Editing a minibinder against 6-carboxy-5,6,7,8-tetrahydropterin synthase

A histidine flanked by a valine and a glycine marks this site on bacterial 6-carboxy-5,6,7,8-tetrahydropterin synthase. A 79-residue minibinder runs its first strand alongside these residues and lays its first helix across the neighbouring surface. Every structure and binding effect here comes from computation rather than experiment.

Target sequence: MICISKTFEFCASHRLARQDWSEQKNADVFGKCTNVHGHNYRLEVSVSGPFQPETQMVMDASLLDSIVQENVIQELDHKHLNSDVPWLQDHIPTVEIILECIWKRLEGSIEQSGNGARLERLVLHETSRIFATRTRD

Starting binder: GNNRLYITEEDLRKIALIAMEFFDEFDIELDEEDLNKPTLYYYNEDDDDDFDFEDLAALYYENGFDVVKGEGELYIRLR

Structure prediction before any mutation:
């Protein structure tokens, strides 16, 4: 299976907390992650599909850039994730949940680009050593 | 202003948004005994102190905060 992949960066702040818990319980469960803290995130997006007949590309990289920038990066970059991103408000913004929500936002837009292109894999790095991965089922 | 009792969630958001302009990573910790005394711990990959403190301090001042630089940390207070 052949994928085309591109990487994207954004910075954001977040805290891991439940609003229905006391500050002490959040500190007991999440430790220092319940403090407001920030990261430079790196997102890898991989798309699979048949080669387009005329170009022999899986997907135009400029179109992939536009889809990811408009649907994800512009909404996350320089934001406080807990309050500034409507599609994250009902969640604890862990790296895993952020990744899952990104998948849901990109899946349709990539499929609608035509020619059988599909979202195949996402990797979201929260730090150089901590990342989450999702692949197409 | 001078009628504020403690750092709010909106204050922490503002502190974080400014910090994003200068640091690769940061963590804002509140003193358990004095919730008006956030300490911001910062990290940059090559040199943690590779940033313009005067520019940072000006941005915090414009947003209602005084800041004092420590070693790898900032002490941020309501103005």

Each mutant is built from and compared with the template, the best binder so far.

1. M20L replaces a first-helix methionine that rests against target C11, A12, S13 and H78. The mutant is predicted to bind much more tightly and becomes the template. Leucine keeps all of these contacts except S13, so its shorter, less flexible nonpolar side chain may simply fit better.

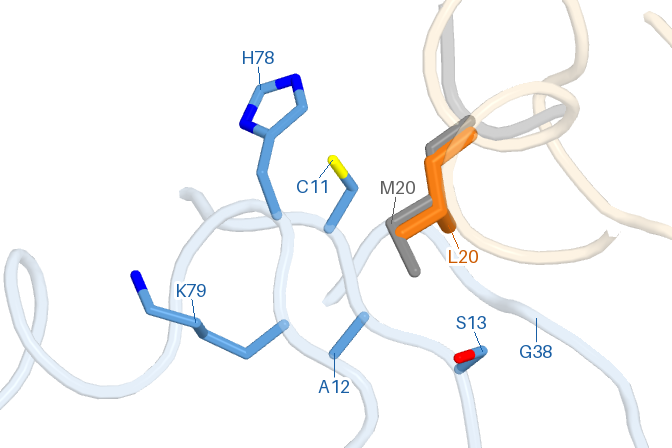
M20L beside target C11, A12, S13 and H78, with the old side chain gray, the new one orange and target residues blue. In every panel, a dashed line is a polar contact in that particular model; a bond that most other predictions lack is treated as absent in the text.

2. L12Y edits a first-helix leucine that leans on target V36. The result is a large predicted loss. Tyrosine only grazes V36, and binder D27 loses its contact with target H37, suggesting that the ring is poorly accommodated in this particular template.

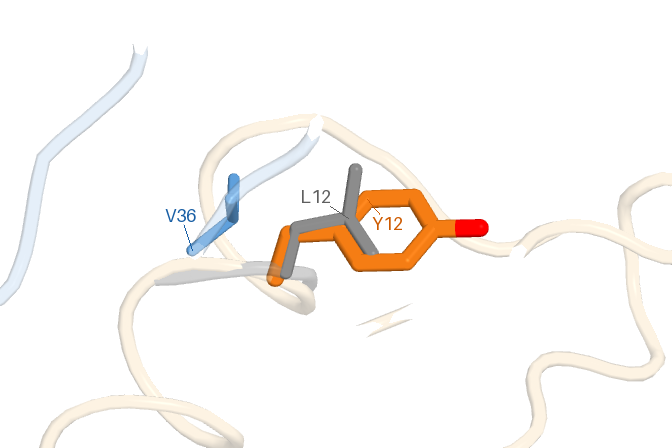
L12Y beside target V36.

3. R13M removes a first-helix arginine that lies against target H80 and forms a salt bridge with target D84. Predicted affinity decreases. Methionine keeps H80, but the binder shifts, gaining contacts through its E9 while losing some at L17 and L20. The charge pair probably helps position the helix.

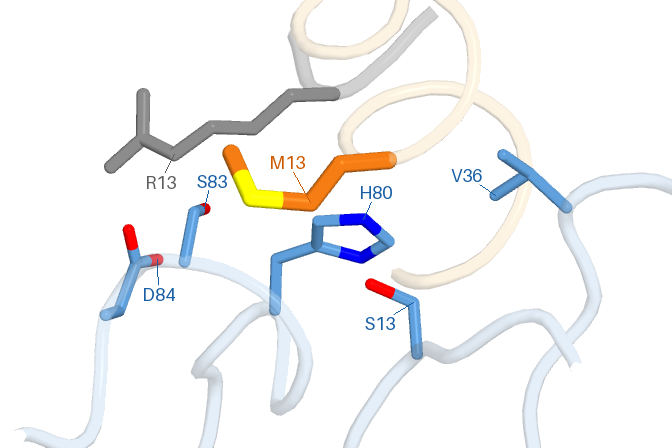
R13M near target H80, S83 and D84.

4. L17Y+E25N changes a helix leucine touching target K79 and a first-strand glutamate skimming target G38, H39 and T127. The predicted effect is strongly negative. Y17 hydrogen-bonds to target D84 and N25 to target H39, but binder R13 loses its salt bridge. Tyrosine may compete for D84, though neither edit is tested alone.

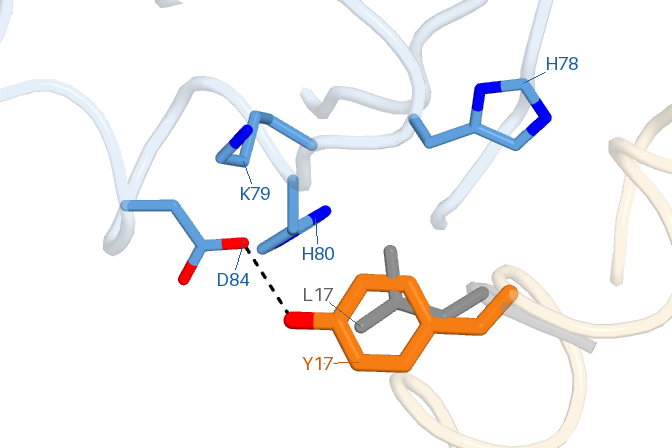
L17Y near target K79, H80 and D84.

5. E21D+L30P shortens a helix glutamate that brushes target H78 and replaces a first-strand leucine with no lasting target contact. Predicted affinity increases, and both edits join the template. D21 hydrogen-bonds to H78, while P30 lightly touches target N35. Either the new bond or proline's rigidity could be responsible.

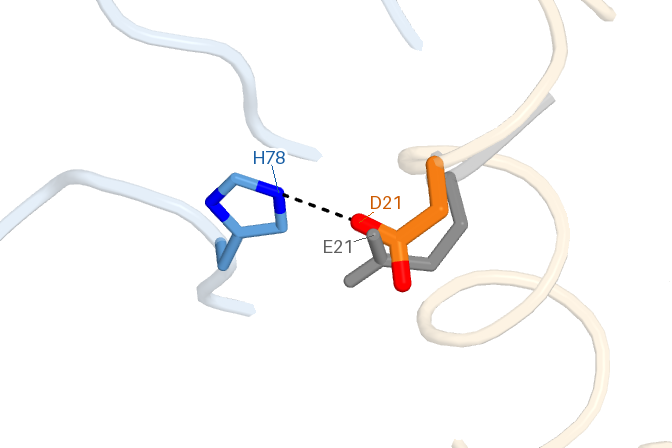
E21D beside target H78.

6. A16Y+D21E enlarges a helix alanine just within reach of target S13 and V36, and reverts the aspartate bonded to target H78. This mutant is predicted to bind far more weakly. No reliable bound arrangement emerges, so new contacts cannot be read. Tyrosine may be too bulky for the space under the helix.

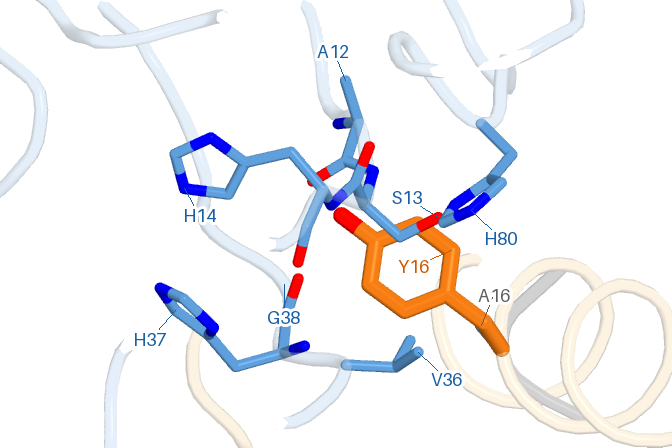
A16Y overlaid on the template's pose, near target S13, V36 and H37.

7. L12Y+D27S revisits the leucine, now only grazing target V36, and replaces a first-strand aspartate lying against target H37. The pair gives a predicted gain and is carried forward. Y12 now sits against V36, S27 skims target N35, V36 and H37, and binder E25 settles onto target T127. Tyrosine fared badly before, so either serine supplies the benefit or the altered surroundings now suit the ring.

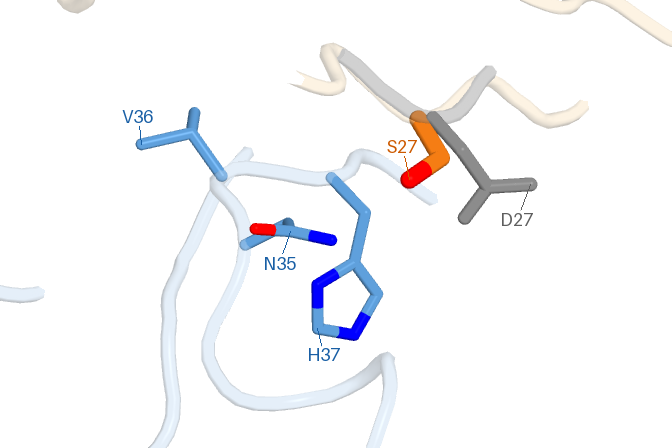
D27S beside target N35, V36 and H37.

8. E9M+F22Y changes two first-helix residues, neither in steady contact with the target. Predicted affinity is essentially unchanged, and the template stays. M9 reaches target R15, Y22 remains unengaged, and binder I28 loses its packing against target V36. These changes may cancel out.

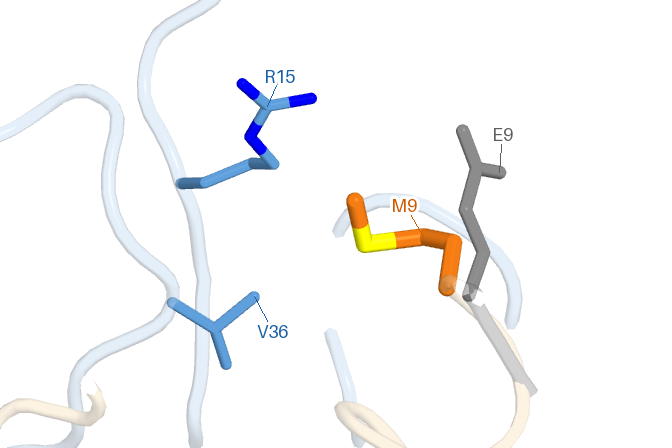
E9M near target R15 and V36.

9. S27N+P38V replaces the serine skimming target N35, V36 and H37, along with a second-strand proline that makes no stable target contact. The predicted effect is positive, and both edits are kept. N27 lies against N35 and H37 and hydrogen-bonds to N35 and the backbone of target K32. V38 stays out of contact, making the amide the likelier cause, although valine could help the binder's own strand.

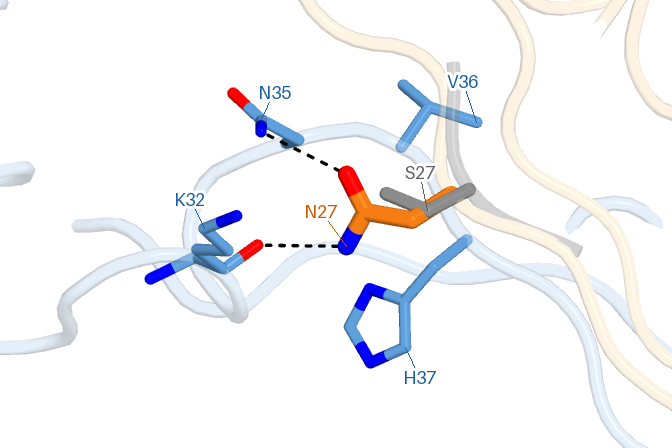
S27N among target K32, N35, V36 and H37.

10. L20I+N27D alters the leucine touching target C11, A12 and H78 and the asparagine bonded to target K32 and N35. Predicted affinity decreases sharply. I20 keeps the same partners, but D27 loses both hydrogen bonds, and new salt bridges elsewhere do not compensate. Aspartate's side chain cannot donate hydrogen bonds as an amide does, which may explain the loss. Isoleucine's branching near the helix backbone could also contribute.

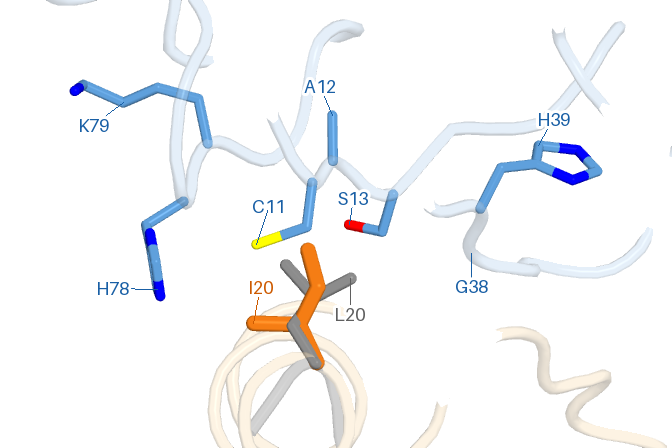
L20I near target C11, A12 and H78.

11. R13V+E29Y replaces the arginine paired with target D84 and a first-strand glutamate brushing target K32 and N35. The mutant is predicted to bind more weakly. V13 touches only target H80, and Y29 leans on K32 while binder N27 loses its hydrogen bonds. Losing either the salt bridge or those bonds could account for the result.

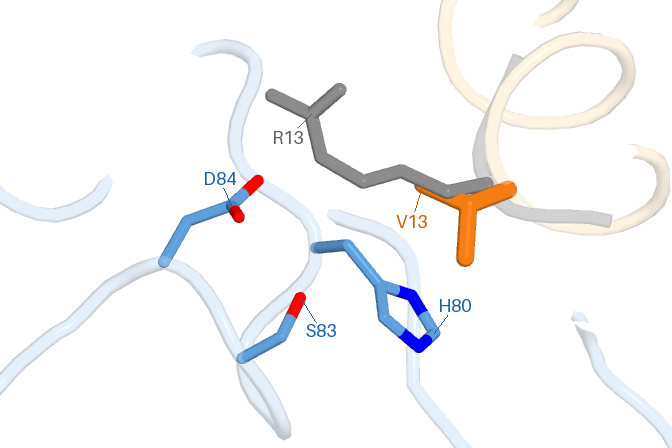
R13V near target H80, S83 and D84.

12. L20N puts a polar side chain of similar size where leucine meets target C11, A12 and H78. This is a predicted loss. Asparagine retains C11 and A12 but gives up H78. As a lone edit, it is good evidence that this spot prefers a nonpolar side chain.

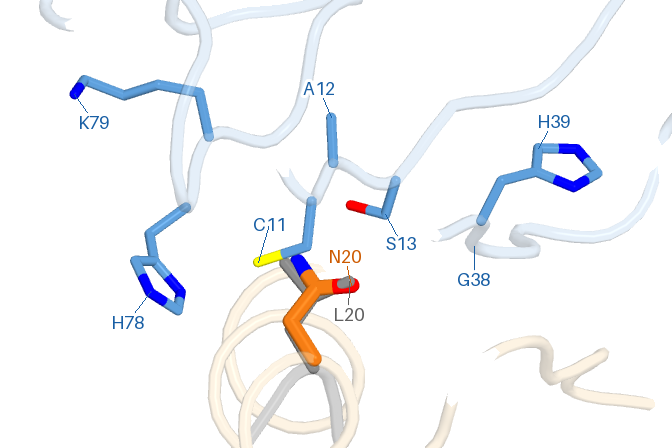
L20N near target C11, A12 and H78.

13. R13Q+N27R changes both the arginine that bridges to target D84 and the asparagine that bonds to target K32 and N35. A large predicted loss follows. Q13 trades the salt bridge for a hydrogen bond to target S83, and R27 brings positive charge close to K32. Both changes plausibly hurt, even though binder E29 now pairs with K32.

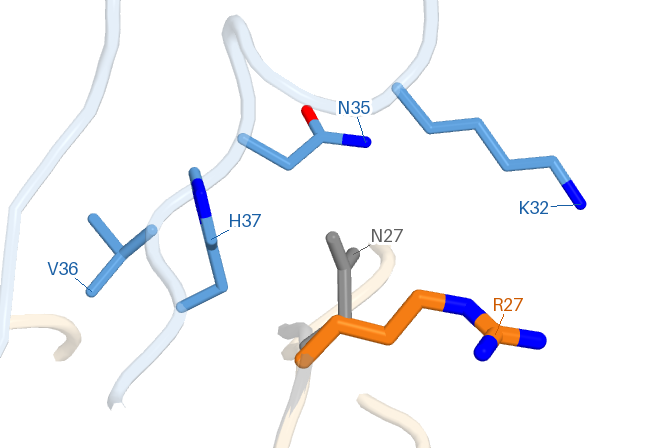
N27R among target K32, N35, V36 and H37.

14. D47G removes a binder loop side chain with no persistent target contact. The predicted effect is neutral, and the edit is not kept. Glycine makes no steady contact either, as expected this far from the interface.

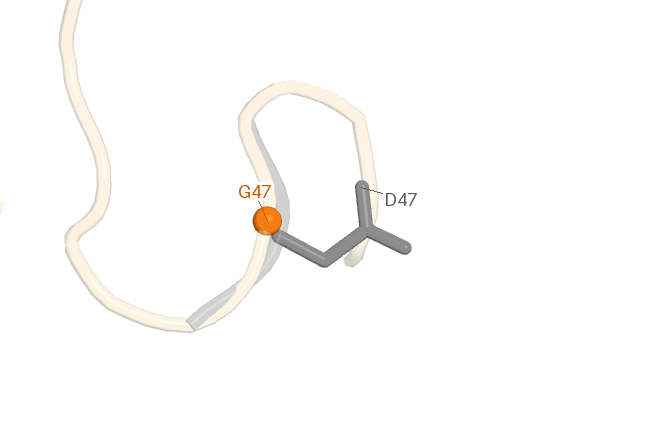
D47G, with no target residue close enough to draw.

15. L20F+F26H enlarges the leucine against target C11, A12 and H78 and replaces a first-strand phenylalanine covering target H37 and G38. Predicted affinity decreases steeply. The mutant has no dependable modelled placement on the target. Crowding at position 20 or a more polar ring at 26 may be to blame, but no contacts are available to tell.

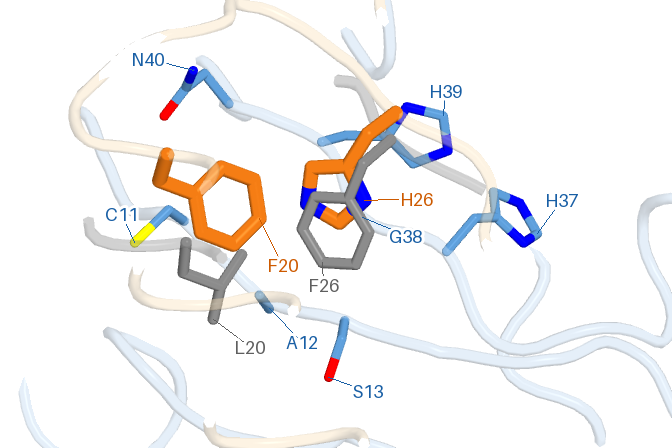
L20F+F26H near target C11, A12, H37 and G38.

16. L20E+N27Y again edits the leucine beside target C11, A12 and H78 and the asparagine bonded to target K32 and N35. The predicted effect is negative. E20 keeps its neighbours and adds hydrogen bonds to target S13 and the K79 backbone, while Y27 retains only target H37. Burying a charge and losing the amide's bonds may outweigh the additions.

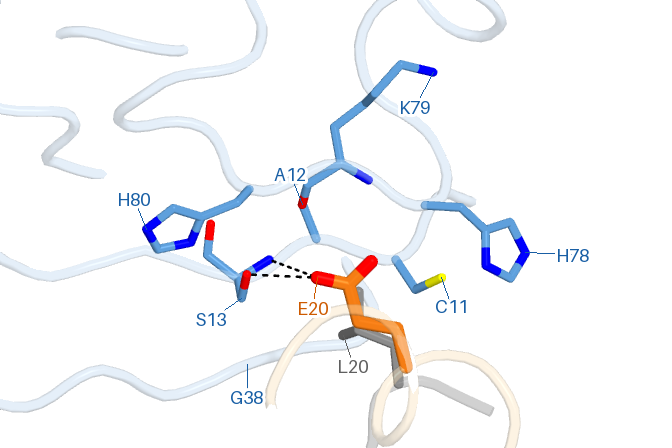
L20E near target C11, A12, S13, H78 and K79.

The best design is mutant 9, which carries L12Y+M20L+E21D+D27N+L30P+P38V relative to the start and is predicted to bind far more tightly than the starting binder.

Final binder: GNNRLYITEEDYRKIALIALDFFDEFNIEPDEEDLNKVTLYYYNEDDDDDFDFEDLAALYYENGFDVVKGEGELYIRLR

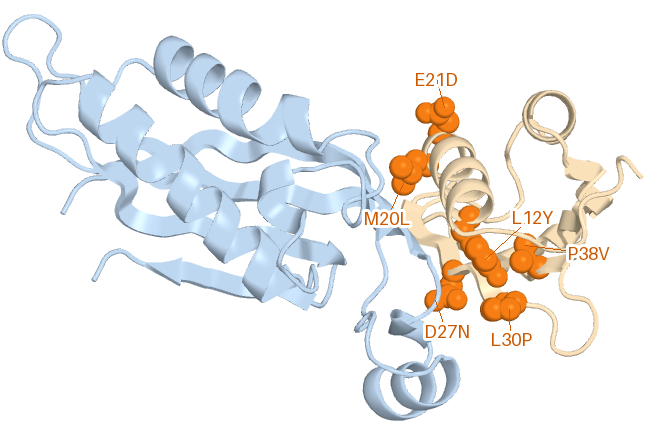
The final complex, with the target pale blue, the binder pale orange and side chains that differ from the start shown as orange spheres.

The predictions favor a binder that pairs a strand with the target and anchors a helix beside it. On the strand, binder D24, F26 and I28 make backbone hydrogen bonds to target N40, G38 and V36, respectively. F26 covers target H37, and position 27 does best with a neutral amide that bonds to target N35 and the K32 backbone.

On the helix, the predictions favor leucine at 20 against target C11, A12 and H78, and arginine at 13 to pair with target D84. Binder Y12, L17 and D21 add contacts with target V36, K79 and H78, respectively, although the tyrosine's value appears to depend on context. The predictions argue against removing the charge at 13 or making 20 polar. Less certainly, because the edits came in pairs, they also disfavor aromatic rings at 16, 17 and 20, and charged or bulky replacements for N27.